Designing a nanobody against an OsmC family protein

How does a binder grip a surface where acidic side chains sit among aromatic rings and exposed backbone? Charges and backbone groups need partners once they leave water, while rings and aliphatic groups favor close packing. Our target, an OsmC family protein from Erysipelothrix, presents this mixture across strands, a helix and a loop. Every structure and binding effect here is computed rather than measured.

The target: MTSIYKTTAINETTVPNQTRIEDGLALAMTPPLDEQEGSNPEQLLAMSWATCLNATSQALLKARKLEHHSRVRVEVDLHKEANGVGYYFSAYAYLAVEGLSLEESERLVRQAHERCPVSKLIHGNEHVDVFVEAY

The starting nanobody: QVQLVESGGGLVQAGGSLRLSCAASGITSSIRVLGWYRQAPGKERELVAGINTPGGVTYYADSVKGRFTISRDNAKNTVYLQMNSLKPEDTAVYYCAARLAGSLDWDYWGQGTQVTVSS

Structure prediction before any mutation:
């Protein structure tokens, strides 16, 4: 197994309300139900997947020698467990491709989900799926 | 397993309207997308509308935008296709299809209902 890129994120209680990349970007963290400025795990997950899935979609379009604008919208929701103990996320991604037929867009989002590295980490989870939407 | 049954097809004059229904039965909790395909004689099957179960987000083929509306009644596990301003080009067998969570393809198909639009 060969690694071609590695990054490390750190969150620690001695540096409150912050998550940082080792020797890099640092972001303020605020719980999602708190209305103060800052990010949260939901936003970080949504941004990560939106970025990765749209880049994957563009790579697939390029491989087919197609040029279309695309957008990925990711909804991450925080849920309480049914038994009242604990929480879980749902994550749904919506791909829109300008000028591509509906049939081709449905096929593209499935293929992008198969190839996207973020999708591969979360695939098989009953609270994760991908869809198409209007551009 | 899931069964899909379409109804509401028929003969209608151009400019008219029809409402198709697709009743889903069986183990329906894992359905993530319900869609309508159509197939005219000698043509390939075409996806014309879909509705995503989370949030009820709808999408349409360009050829039917503004004329067709897909909707869902979750209590009845039924999806509808309201077809307005019908054209002879809309003549086809219309199929309901369902995709399950995590699936790479459409998992279940109905038997189809004929829509014929006369000029």
């Amino acid at each position: 197994m060969t690694s071609i890129y590695k990054t490390t994120a750190i969150n620690e209680t001695t540096v409150p309300n912050q998550t940082r990349i080792e020797d890099g970007l640092a972001l303020a963290m605020t719980p999602p139900l708190d209305e103060q400025e800052g990010s949260n795990p939901e936003q970080l997950l949504a941004m990560s997947w939106a970025t990765c899935l749209n880049a994957t979609s563009q790579a697939l379009l390029k491989a087919r020698k197609l040029e279309h604008h695309s957008r990925v919208r990711v909804e991450v929701d925080l849920h309480k467990e049914a038994n009242g103990v604990g929480y879980y996320f749902s994550a749904y991604a919506y791909l829109a491709v300008e000028g591509l037929s509906l049939e081709e867009s449905e096929r593209l989002v499935r293929q992008a989900h198969e190839r996207c590295p973020v999708s591969k980490l979360i695939h098989g989870n009953e609270h994760v799926d991908v869809f198409v939407e209007a551009y | 397993q899931v069964q899909l049954v379409e109804s509401g097809g028929g003969l209608v004059q151009a400019g008219g309207s029809l409402r198709l229904s697709c009743a889903a039965s069986g183990i329906t909790s894992s359905i993530r997308v319900l869609g309508w395909y159509r197939q005219a004689p000698g043509k390939e099957r075409e996806l014309v509308a879909g509705i995503n179960t989370p949030g009820g987000v709808t999408y349409y083929a360009d050829s039917v935008k503004g004329r067709f509306t897909i909707s869902r009644d979750n209590a009845k596990n039924t999806v509808y296709l309201q077809m307005n301003s019908l054209k002879p080009e809309d003549t086809a067998v219309y199929y309901c299809a369902a995709r399950l969570a995590g699936s790479l393809d459409w998992d279940y198909w109905g038997q189809g209902t004929q829509v014929t639009v006369s000029s």

Numbering runs sequentially along each chain, with no antibody scheme. At the outset, binder R32 and R99 form salt bridges with target D129, while CDR2 lies against target L102, F131 and V132. Each candidate is compared with the parent, the best design so far.

1. We begin in CDR3 with L100F/A101S, where both original residues only graze target D129. The candidate ranks lower. It has no reliable pose, and such faint original contacts do not explain the loss.

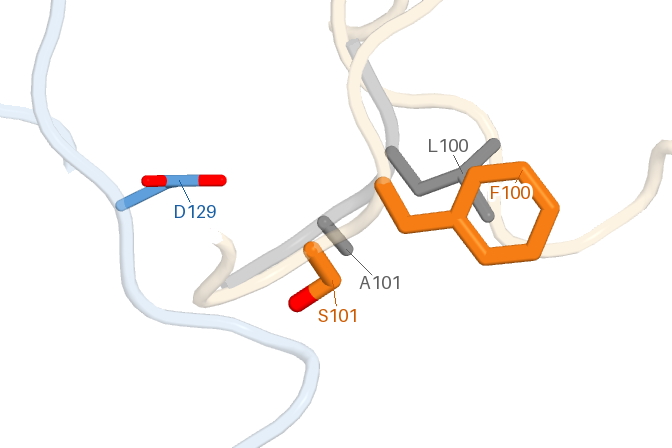
L100F/A101S near target D129, with old side chains gray, new ones orange and target residues blue. Each close-up shows one of several predicted models, with close polar atoms joined by dashes; the text goes by what most predictions agree on, which may be fewer bonds.

2. L100N/A101G/L104Q changes the same pair and CDR3's L104, which brushes target R110 and E114. It is inferior by the score. Its placement is uncertain; trading three nonpolar side chains for amides and a glycine may unsettle the loop.

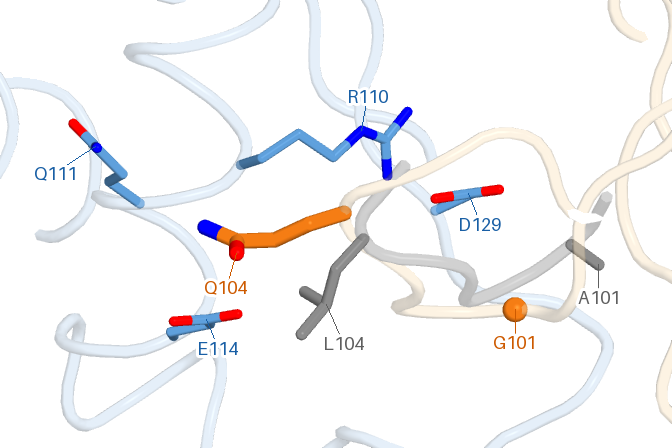
A101G and L104Q with target R110, E114 and D129.

3. In V57G/A101R, the CDR2 valine rests on target Y94, and the alanine grazes target D129. This candidate ranks higher and becomes the parent. G57 makes no lasting contact, but R101 forms a salt bridge with target E126. Binder R32 also gains target Y92, and R99 no longer sits close to the like charge of target R110. The added ion pair plausibly helps, though neither mutation is isolated.

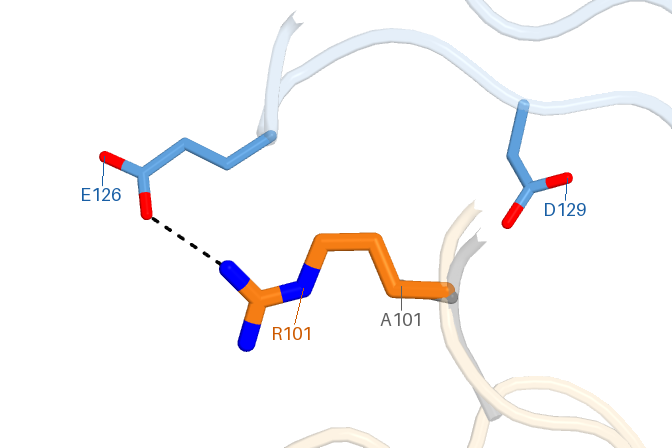
A101R with target E126 and D129.

4. R99I/R101Q/G102L alters three CDR3 residues. R99 pairs with target D129 and hydrogen-bonds to the V130 backbone, R101 pairs with target E126, and G102's backbone bonds to D129. The mutations are expected to reduce affinity sharply. No dependable pose emerges, perhaps because two positive charges vanish from an acidic patch.

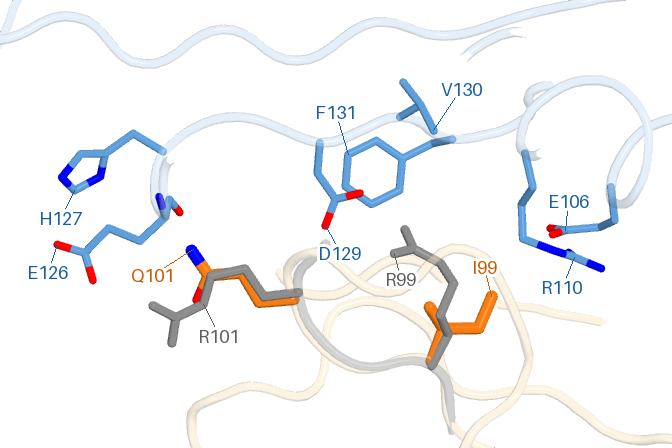
R99I and R101Q overlaid on the parent's pose, with target E126, D129 and V130.

5. Next comes N52M/R101L. In CDR2, N52 lies against target F131 and hydrogen-bonds to the V132 backbone, while R101 holds target E126. The candidate ranks far lower. Its binding mode is unresolved, and a possible cause is that methionine cannot replace the amide's bond to the strand.

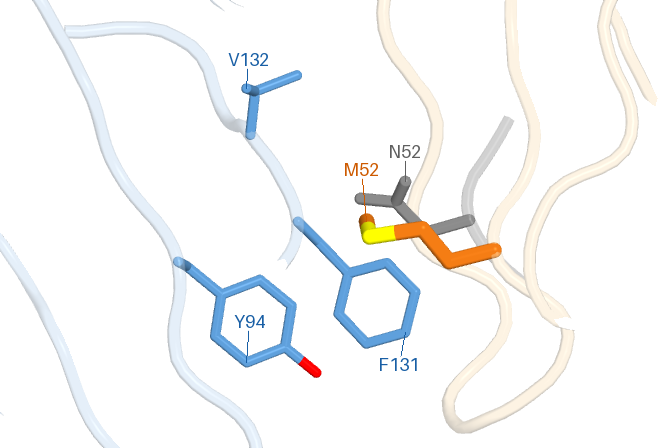
N52M with target Y94, F131 and V132.

6. R32I/R99K/S103H changes both arginines paired with target D129, plus a CDR3 serine with no stable contact. R32, in CDR1, also touches target Y92, F131 and the E126 backbone. By the score, the result is markedly inferior. No pose is convincing; isoleucine lacks the charge, and lysine may not reproduce arginine's spread of hydrogen bonds.

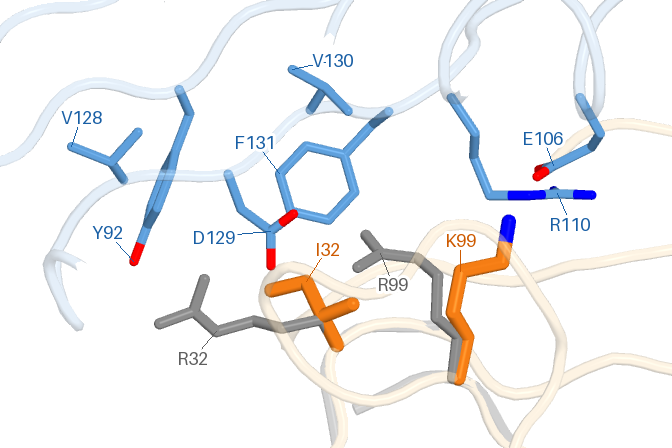
R32I and R99K overlaid on the parent's pose, with target Y92, D129, V130 and F131.

7. With R99T/L104R, we replace one partner of target D129 and a leucine that touches target E114 and bonds through its backbone to target R110. A large reduction in affinity is expected. The model cannot place the binder reliably. Threonine is probably too short for the arginine's role, and R104 may be repelled by R110.

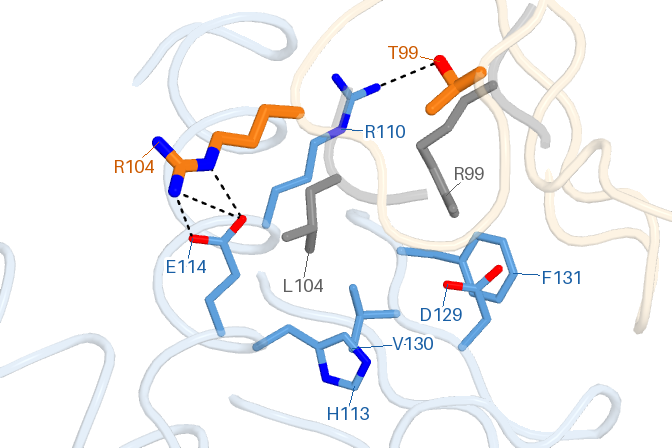
R99T and L104R with target R110, E114, D129 and V130.

8. Y59G/R101M replaces the partner of target E126 and a CDR2 tyrosine that covers target L102, E106 and V132, hydrogen-bonding to E106. The candidate is superior by the score, and we carry it forward. G59 just reaches L102, M101 still lies along E126, and framework L47 gains target E103. These contacts do not readily explain the improvement, but the salt bridge at position 101 appears dispensable.

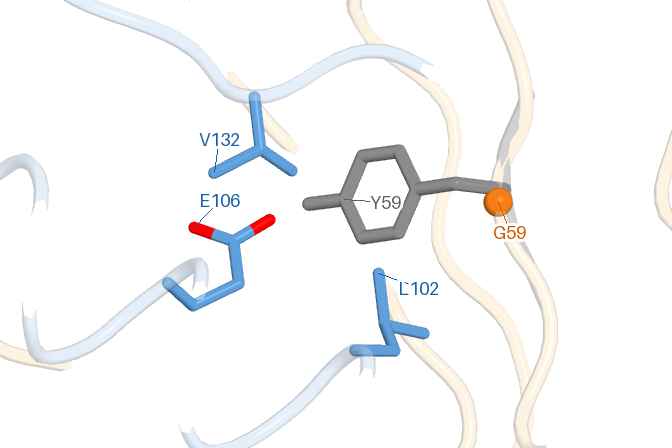
Y59G with target L102, E106 and V132.

9. R32T/D105E replaces the CDR1 arginine spanning target E126, D129 and F131, and a CDR3 aspartate that skims target R110. It ranks much lower. There is no trustworthy pose. Since the acid merely lengthens at a marginal contact, losing the arginine is the likelier cause.

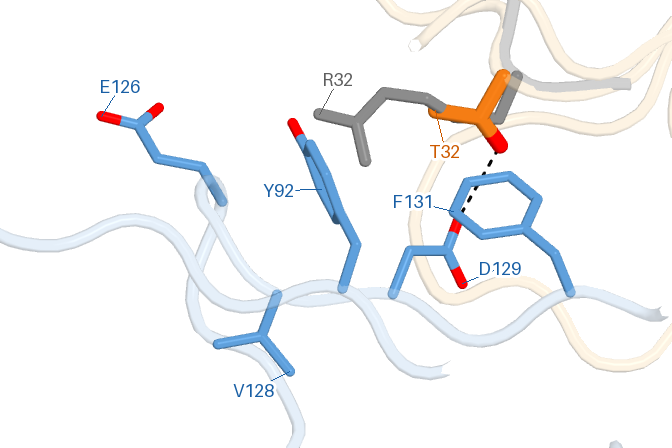
R32T with target Y92, E126, D129 and F131.

10. Consider G50L/L104F/D105T. G50, in CDR2, scarcely meets target L102; L104 contacts target R110 and E114; and D105 skims R110. These mutations are expected to enhance affinity, giving a new parent. L50 packs against target L102, E106 and V132, the surface Y59 once covered. F104 keeps the backbone bond and adds target H113 and H123, while T105 stays peripheral. Binder L47 and W106 also gain target E106. Fuller packing at two patches is the likely benefit.

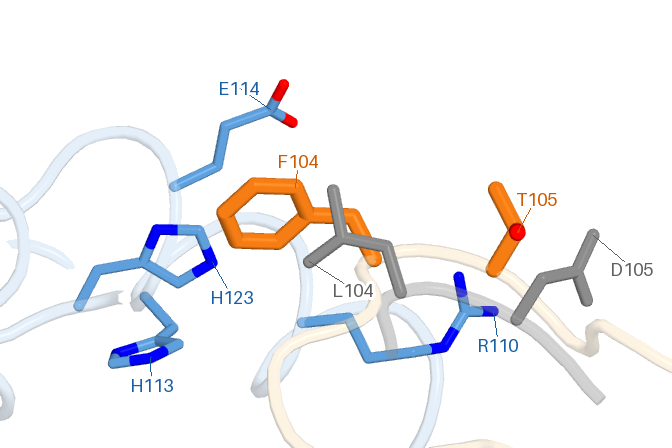
L104F and D105T with target R110, H113, E114 and H123.

11. L50G/M101R/F104L restores three earlier residues, replacing the leucine on the target's L102 patch, the methionine on target E126 and the ring on the target histidines. The candidate falls far lower in the ranking. R101 regains its salt bridge, but both patches lose packing, and binder N52 loses its bond to target V132. The ion pair apparently cannot compensate.

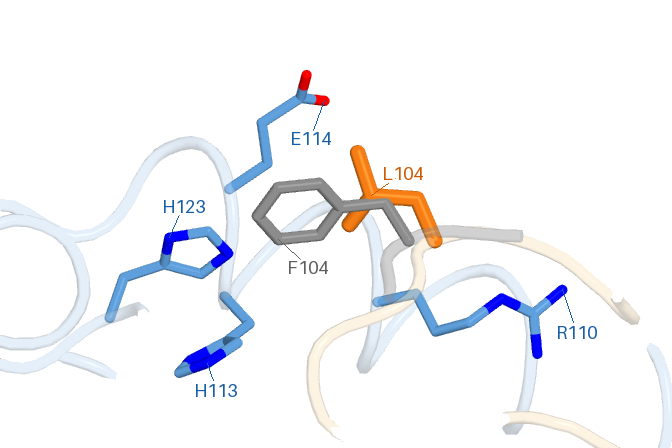
F104L with target R110, H113, E114 and H123.

12. L50G/M101E/F104L changes those same contacts, this time putting an acid where methionine meets target E126. It is greatly inferior by the score. The pose is now uncertain, possibly because charge repulsion compounds the loss of packing.

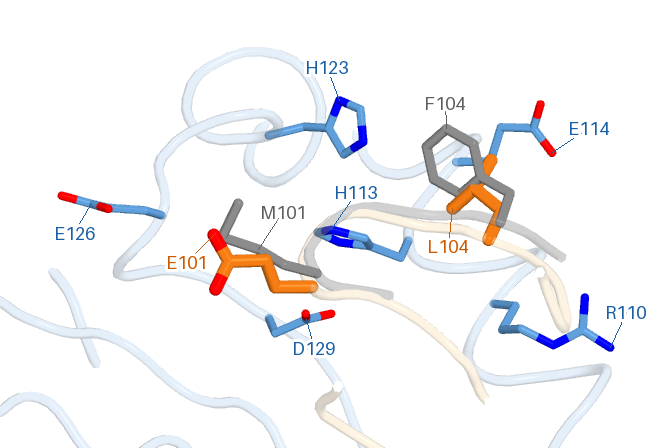
M101E and F104L overlaid on the parent's pose, with target H113, H123, E126 and D129.

13. R32W/P54I/W106H replaces an arginine paired with target D129, a CDR2 proline against target Y92 and F131, and a CDR3 tryptophan on target E106. Affinity is expected to drop steeply. No credible pose is found. Tryptophan cannot supply the salt bridge, though any of the three mutations could contribute.

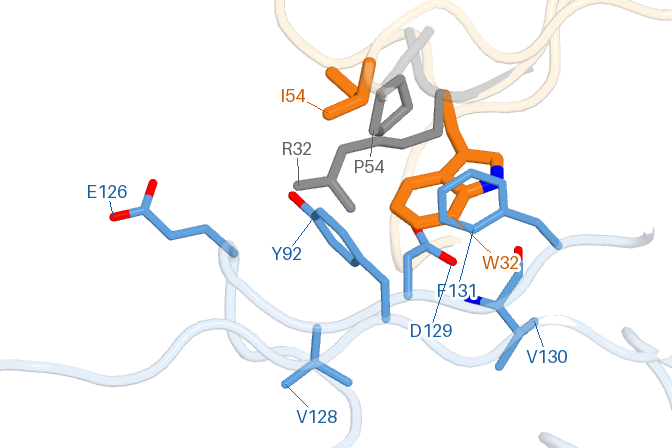
R32W and P54I overlaid on the parent's pose, with target Y92, D129 and F131.

14. In N52E/M101R/F104L, the outgoing residues contact target F131 and V132, target E126, and the histidine patch, respectively. This candidate ranks lower. E52 retains the asparagine's contacts and R101 pairs with E126, but L104 misses both histidines, and binder R99 again approaches target R110. Lost ring packing and that repulsion may outweigh the salt bridge.

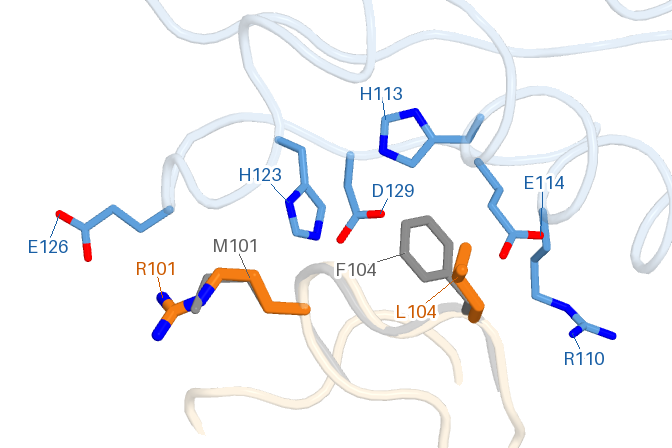
M101R and F104L with target H113, H123 and E126.

15. G102D/T105K changes a glycine whose backbone bonds to target H123 and D129, and a threonine at the fringe of target R110. The ranking is essentially unchanged, and the parent stays. D102 hydrogen-bonds to target H113, H123 and the G124 backbone, while K105 remains marginal. The cost of taking a carboxylate out of water may cancel the new bonds.

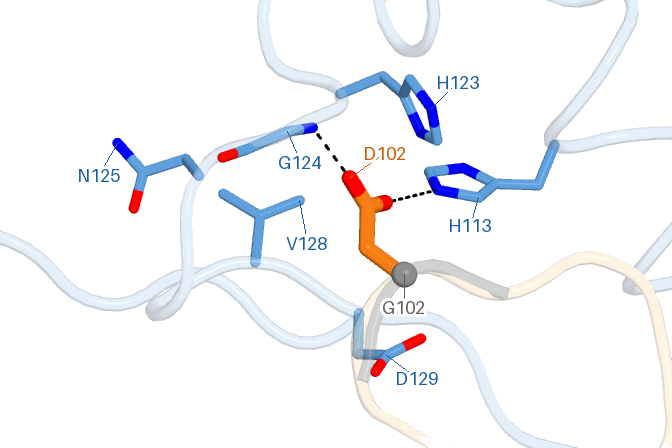
G102D with target H113, H123, G124 and D129.

16. L50G/F104L shrinks the side chains covering the target's L102 and histidine patches. The score marks it as far inferior. Both patches lose contacts, and binder W106 leaves target E106. Because T105 remains, this shows that L50 and F104 matter as a pair, without separating their shares.

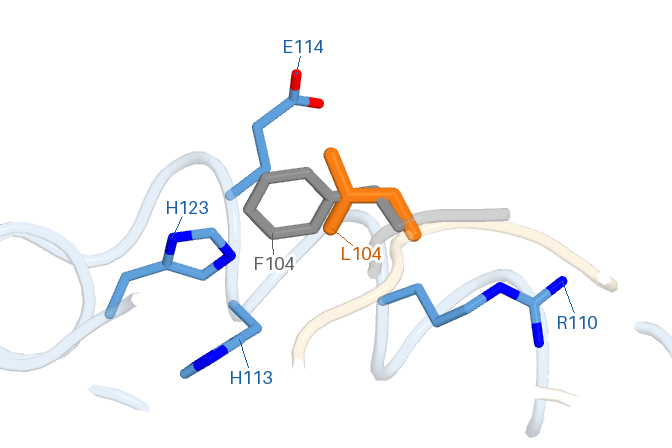
F104L with target R110, H113, E114 and H123.

17. P54N/G59S/R99K replaces the proline on target Y92 and F131, a glycine grazing target L102, and the arginine bonded to target D129 and V130. It is expected to reduce affinity substantially. Its pose is unreliable. Charge alone may be insufficient at position 99, although losing proline's rigidity and packing could also be responsible.

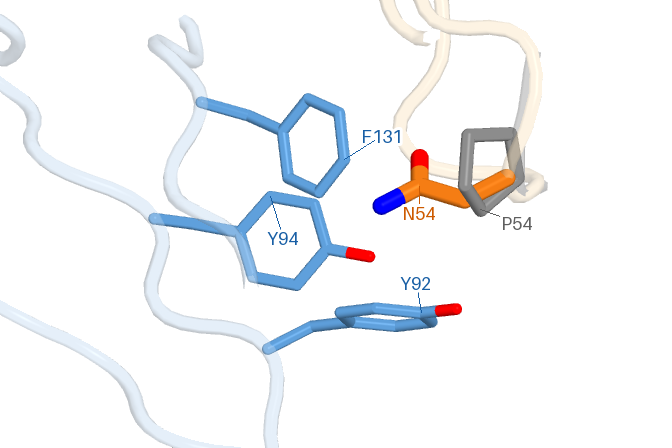
P54N overlaid on the parent's pose, with target Y92, Y94 and F131.

The best design is candidate 10, which carries G50L/V57G/Y59G/A101M/L104F/D105T. It ranks far higher than the start, and its interface is predicted with confidence.

Its sequence: QVQLVESGGGLVQAGGSLRLSCAASGITSSIRVLGWYRQAPGKERELVALINTPGGGTGYADSVKGRFTISRDNAKNTVYLQMNSLKPEDTAVYYCAARLMGSFTWDYWGQGTQVTVSS

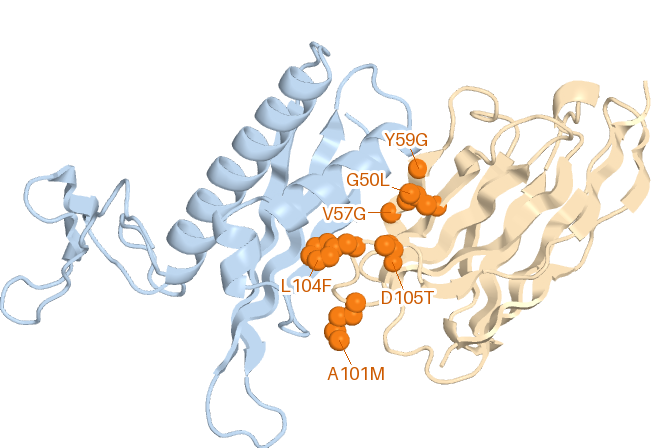
The final complex, with the target pale blue, the binder pale orange and side chains that differ from the start as orange spheres.

What does this target want? The predictions favor arginines at binder positions 32 and 99, pairing with target D129 and bonding to nearby backbone. Every candidate replacing either ranks far lower, though always with other mutations present. Around target F131, they favor retaining V33, P54 and a hydrogen-bonding side chain such as N52.

They also favor nonpolar bulk at two patches: leucine at binder position 50, supported by L47 and W106, over the target's L102 and E106 region, and phenylalanine at 104 against target H113, E114 and H123. Methionine suffices at binder position 101, and glycine at 57 and 59. Avoid shrinking 50 and 104 together or removing the two arginines, and do not assume that extra polar bonds will improve predicted affinity.